# Designing a nanobody against bacterial PhnB

The site on the bacterial protein PhnB poses a problem of mixed chemistry. Its strands place acidic and other polar side chains beside aliphatic ones, and the nearby loops add aromatic rings. A binder has to cover the nonpolar surface without stranding polar groups that would otherwise be paired with water.

Target sequence: MNTIELDMIVTDSLVALRTYRSVFDVAVIQETSFDPGLNEAVFSIYGLTIHLLDENPDYQLAAPKENQIFPFWINVTVSDINITFNKALNSGFTEIQPITNIPDFGVSNAVLQDPFGYQWMLHEVHEEKSPEELEKMMKETFKG

Starting nanobody: EVQLVESGGGLVQAGGSLRLSCVASGIIVKYSLLAWYRQPPGNERDWVATIWAWATKYADSVKGRFTVSRDNAKNTLYLQMNSLEPEDTATYYCWDVNRKIWGQGTLVTVSS

Modelled complex:
Amino acid sequence: MNTIELDMIVTDSLVALRTYRSVFDVAVIQETSFDPGLNEAVFSIYGLTIHLLDENPDYQLAAPKENQIFPFWINVTVSDINITFNKALNSGFTEIQPITNIPDFGVSNAVLQDPFGYQWMLHEVHEEKSPEELEKMMKETFKG
Amino acid sequence: EVQLVESGGGLVQAGGSLRLSCVASGIIVKYSLLAWYRQPPGNERDWVATIWAWATKYADSVKGRFTVSRDNAKNTLYLQMNSLEPEDTATYYCWDVNRKIWGQGTLVTVSS
Repeated sequence: MNTIELDMIVTDSLVALRTYRSVFDVAVIQETSFDPGLNEAVFSIYGLTIHLLDENPDYQLAAPKENQIFPFWINVTVSDINITFNKALNSGFTEIQPITNIPDFGVSNAVLQDPFGYQWMLHEVHEEKSPEELEKMMKETFKG
Repeated sequence: EVQLVESGGGLVQAGGSLRLSCVASGIIVKYSLLAWYRQPPGNERDWVATIWAWATKYADSVKGRFTVSRDNAKNTLYLQMNSLEPEDTATYYCWDVNRKIWGQGTLVTVSS
């Protein structure tokens, strides 16, 4: 079977696991208790498996540098963006984009950076739009 | 309880190949720092190869001839040994580096 998961290198995988558990609903698959630099933690978040690994130069595992900009977000659809956003701020995430309601598209979005250097988009759907409906609205928006 | 069980050893002619298996229970092979060691007759155990995440490392004496890999569905670590030499004769062990657990070993004899 083909499968996919995301490996994320962080300074401390055990701290990262606790941080993500405080913000999101996750299922822990594995959590180790070794010396720093040797830990890994595995969890499932809304159907995606994330494998956290300690930074360790001996194994070419490098965490993001301070202020590193990544060309992607981890986009998470949540049931209540206000609750998740506030949990994230209380858990050390930094606001990049505030909660923004886009009524014509039936959504609210926010962008945050976690304490480990990765970026997350929070997405809440208030009203589902068909792909055709969304395309039409995008074309109207860009004409103006 | 963590257990590591090696198999696949045997007698092989120089230049031949063998694949060793290490079936694990009590750990998840995909998410573990694991190694192969070998103990030549009358000698200490020598490091052969290590695997963690996407990283593999090999002893100089086996680079290019041996390959460590995993089968996640079978929770099994492998050592593919090609171009075997009499100097490769040893009991081969899998090792959980952080939990400090050895398997029972499997004997490889390479005849000249």

Residues are numbered sequentially along each chain, with no antibody numbering scheme. All structures and effects on binding are a model's computed estimates, and none has been measured.

At the start, binder K30 and Y31 in CDR1 engage target E5, CDR2 gathers around target Y59 and L61, and CDR3 rests against target F34. Each variant is compared with the parent sequence, meaning the best design up to that point.

1. N98->M, in CDR3, is predicted to weaken binding greatly. The asparagine lies against target F34 and L38, while the methionine variant cannot be placed on the target with confidence. Nonpolar neighbors might seem to invite methionine, but its length or its lack of an amide may be a poor fit here.

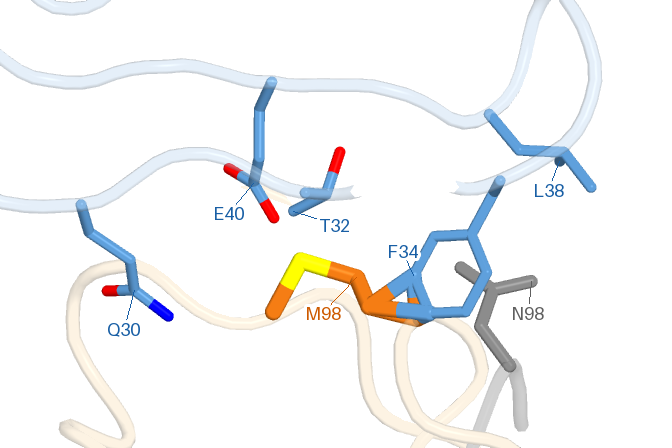
N98->M near target F34 and L38, with the old side chain in gray, the new one in orange and target residues in blue. Here and below, any dashes link polar atoms that lie close in one sampled model; a bond that most other predictions lack is treated as absent in the text.

2. With L33->V in CDR1 and W52->R in CDR2, predicted affinity rises. The tryptophan spreads across target L38, E40, L53, N56, Y59 and L61 and hydrogen-bonds to E40. Arginine instead forms a salt bridge with E40 and a hydrogen bond to the L38 backbone. The pose shifts, moving binder position 33 from target Y59 to F34. Binder I28 and S32 gain hydrogen bonds to target Q30, while some CDR2 contacts lapse. Better polar pairing may outweigh the lost packing, although neither replacement can be credited alone. Both enter the parent sequence.

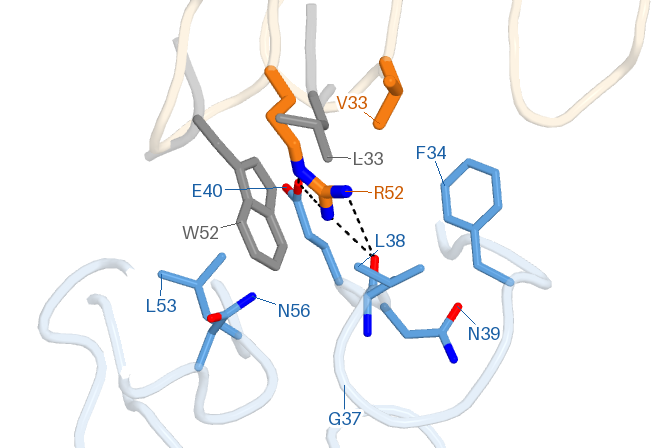
W52->R and L33->V with target F34, L38 and E40.

3. Y31->N in CDR1, together with R52->L, is predicted to be very damaging. In the parent, the tyrosine hydrogen-bonds to target E5 and covers I29, V42 and H51, and the arginine pairs with target E40. The variant has no reliable pose. Asparagine lacks the ring and leucine the charge, so either loss could be responsible.

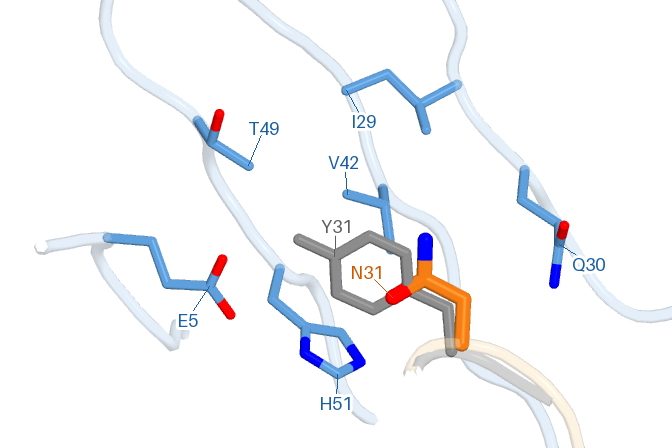
Y31->N overlaid on the parent's pose, beside target E5, I29, V42 and H51.

4. The variant with V33->L and, in CDR2, W54->H is predicted to bind far more weakly. The tryptophan's contacts with target Y59 and L61 give way to a histidine that only grazes target D7. Leucine trades target F34 for Y59, and the shifted pose loses the hydrogen bonds from binder I28 and S32 to target Q30. Binder R52 gains backbone partners, apparently without making up for these losses.

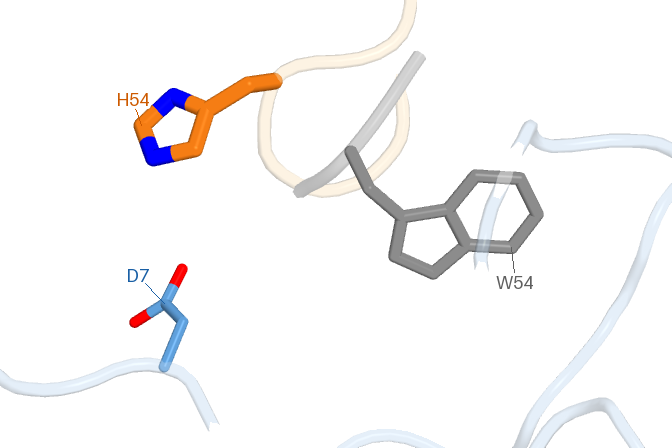
W54->H near target D7, with the parent overlaid on the variant's pose.

5. A53->K in CDR2 and R99->Q in CDR3 are together predicted to be harmless, though no improvement. Alanine hardly reaches the target, whereas lysine forms a salt bridge with target D7 and leans on H51. At binder position 99, faint contact with target Q30 and E31 fades out. The new ion pair may only repay the cost of taking its charges out of water. Neither replacement is kept from this variant.

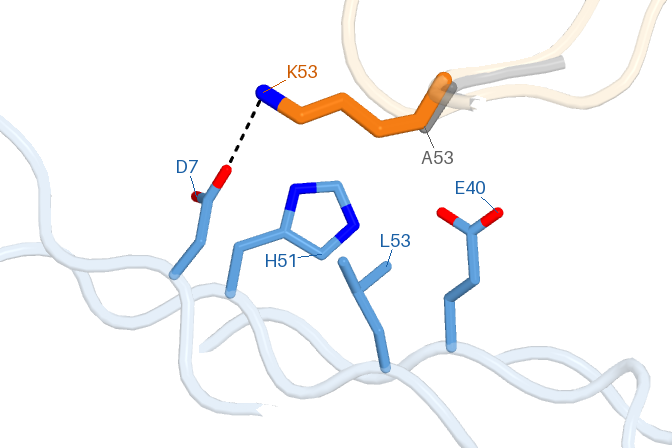
A53->K among target D7, E40, H51 and L53.

6. Predicted affinity falls sharply with S32->R in CDR1. The serine hydrogen-bonds to target Q30, and with arginine the model finds no convincing complex. Arginine can also donate hydrogen bonds, but it is probably too long for a place that suits a small hydroxyl side chain.

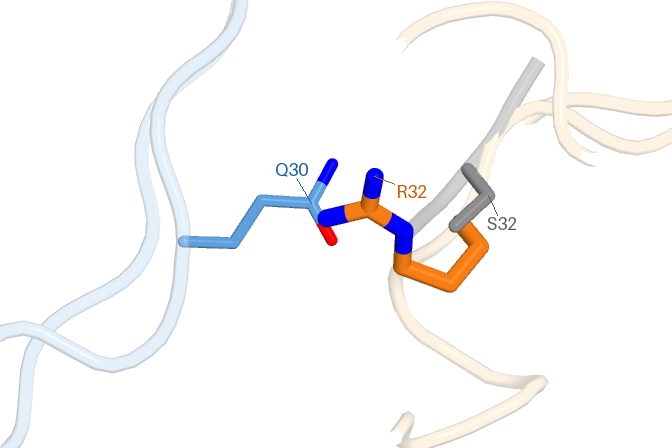
S32->R beside target Q30.

7. A53->T with W54->F is predicted to be tolerated, leaving binding about level. Threonine adds a hydrogen bond to target E40 and fits against H51 and L53. Phenylalanine keeps the tryptophan's contacts with target Y59 and L61, which suggests that a nonpolar ring suffices there. The parent sequence stands.

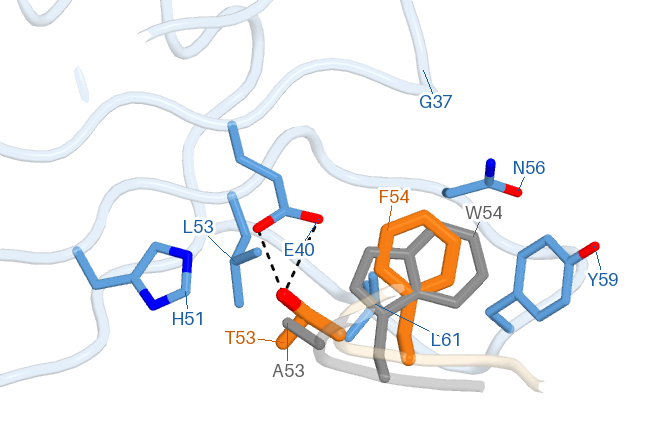
W54->F and A53->T with target E40, H51, L53, Y59 and L61.

8. Combining Y31->N with A53->I is predicted to be severely harmful. No dependable pose remains to show what replaces the tyrosine's contacts around target E5, V42 and H51. Binder position 53 has already accommodated lysine and threonine, and variant 3 shares Y31->N. Suspicion therefore falls on the missing ring, though isoleucine could contribute.

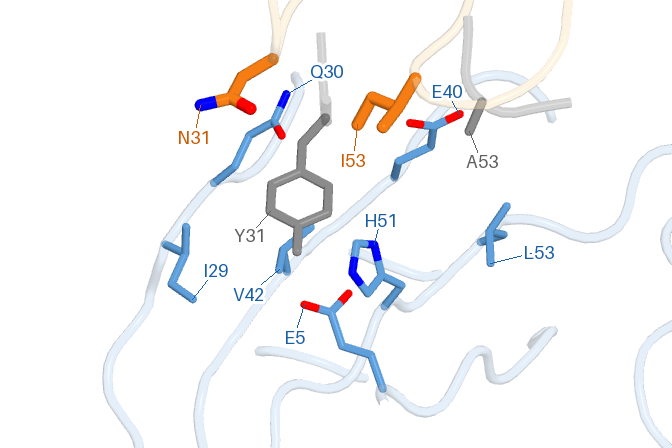
Y31->N and A53->I with target E5, E40, V42, H51 and L53.

9. R99->Q on its own is predicted to strengthen binding. Arginine only brushes target Q30 and E31, and glutamine has no lasting contact, so these contacts do not explain the gain. The same replacement brings no net gain in variant 5, which hints that A53->K offsets it there. Q99 joins the parent sequence.

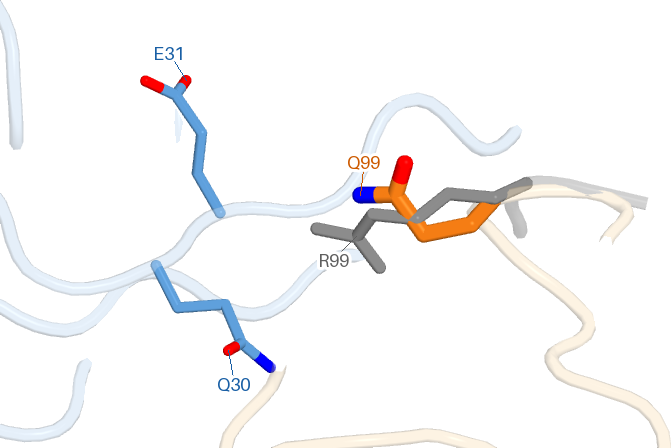
R99->Q near target Q30 and E31.

10. V97->F, in CDR3, leaves predicted affinity essentially unchanged. Both side chains rest against target F34. The larger ring finds no additional partner and seems to offer nothing beyond what valine supplies, so valine stays.

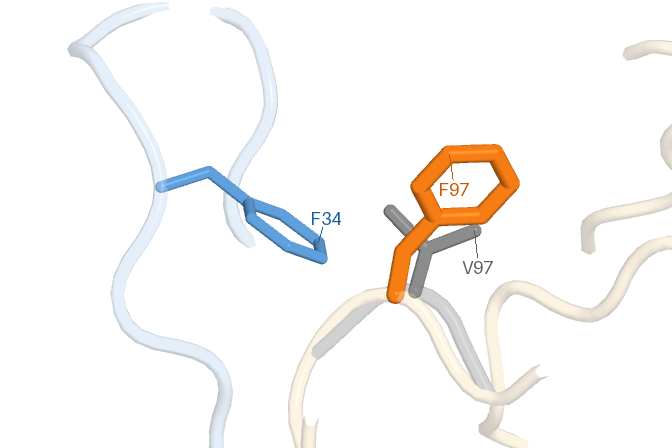
V97->F beside target F34.

11. I27->V in CDR1, paired with R52->Y, is predicted to weaken binding drastically. Isoleucine and valine both merely skim target Q30. Tyrosine, however, makes no persistent contact where arginine holds target E40 and the L38 backbone. Losing that charged anchor is the likelier cause, although the replacements are not tested separately.

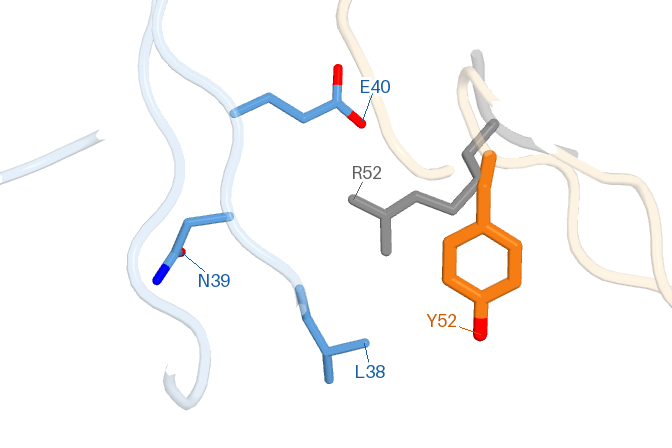
R52->Y with target L38, N39 and E40.

12. For K57->M in CDR2 with N98->M, predicted affinity drops steeply. Lysine lies along target Y59 and hydrogen-bonds to it, while methionine scarcely meets it. In the current parent, binder N98 touches target T32 and F34 and hydrogen-bonds to both the side chain and backbone of target S33. Methionine still touches this loop but loses those bonds. Both positions give up polar interactions, so the cost may be shared.

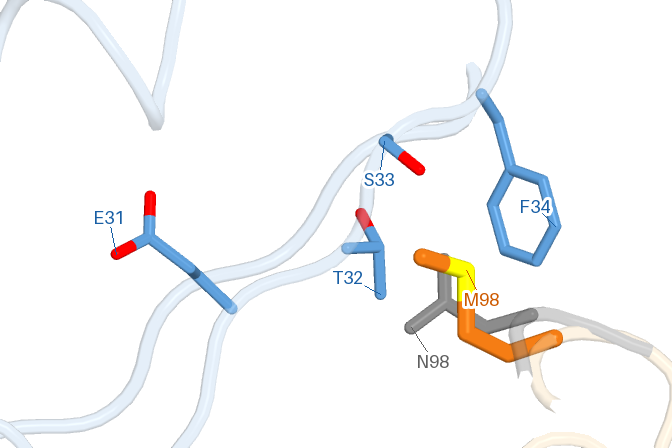
N98->M with target T32, S33 and F34.

13. S32->T with N98->I is predicted to be highly damaging. The parent's hydrogen bonds from these positions go to target Q30 and S33, and the variant's placement is too uncertain to assign contacts. Threonine keeps a hydroxyl but adds a branch, while isoleucine has no amide. Either crowding or lost bonding could explain the result.

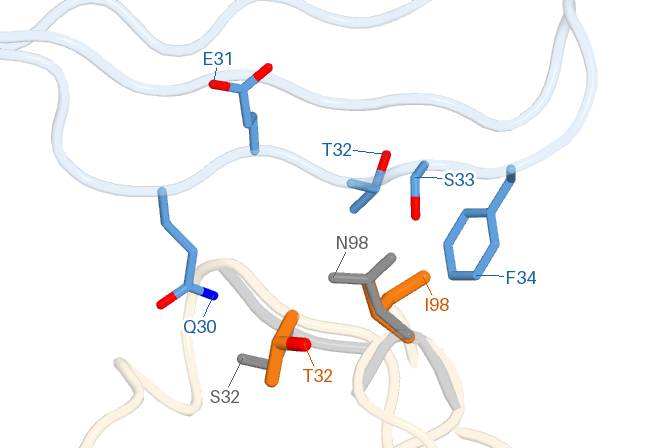
N98->I and S32->T overlaid on the parent's pose, along target Q30 to F34.

14. With N98->L alone, the nanobody is predicted to bind much more weakly. Leucine retains contact with target F34 but loses T32 and the hydrogen bonds to S33. Binder I28 and S32 also let go of target Q30. Because leucine is close to asparagine in size and shape, the polar amide appears to be what matters.

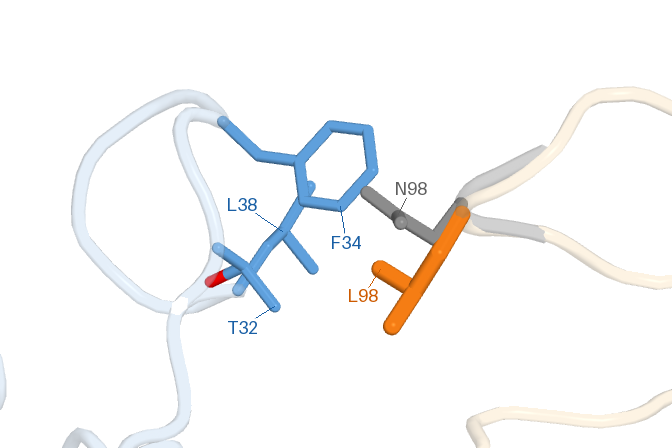
N98->L near target T32, F34 and L38, with the parent overlaid on the variant's pose.

15. V33->M is predicted to be strongly harmful. Methionine touches target F34 just as valine does. Binder Y31 even gains a backbone hydrogen bond to target Q30, and binder W54 reaches target L53. The contacts do not account for the loss, though a compact side chain may simply fit this pose better.

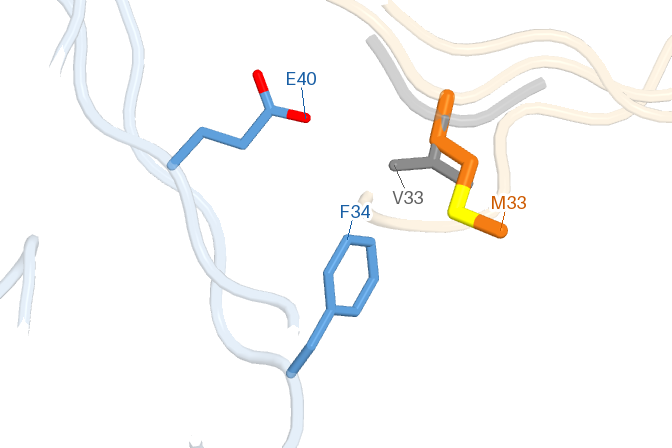
V33->M with target F34 and E40.

The best design overall is variant 9, which carries L33->V, W52->R and R99->Q. It has a confidently modelled interface and is predicted to bind more tightly than the starting nanobody.

Final sequence: EVQLVESGGGLVQAGGSLRLSCVASGIIVKYSVLAWYRQPPGNERDWVATIRAWATKYADSVKGRFTVSRDNAKNTLYLQMNSLEPEDTATYYCWDVNQKIWGQGTLVTVSS

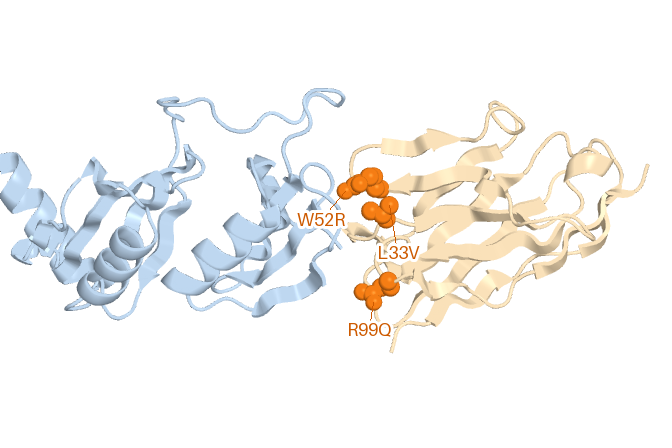
The final complex, with the target in pale blue, the binder in pale orange and side chains that differ from the start as orange spheres.

For this target, the predictions favor specific polar pairings supported by well-fitted nonpolar contacts. Target E5 is met by the charge of binder K30 and the hydroxyl of binder Y31, whose ring covers target V42 and H51. Target E40 is best served by arginine at binder position 52. Target Q30 pairs with the binder's I28 backbone and small S32, and target S33 with the amide of binder N98. Compact valines at binder positions 33 and 97 suffice for target F34. Target Y59 and L61 take a nonpolar aromatic ring at binder position 54, with binder K57 alongside Y59.

Binder positions 53 and 97 allow some variation, and glutamine is favored over arginine at 99. The predictions argue against nonpolar replacements of binder N98 and longer side chains at 32 or 33. On evidence from paired replacements, they also discourage giving up binder Y31 or R52. Added contacts alone are no assurance of higher predicted affinity.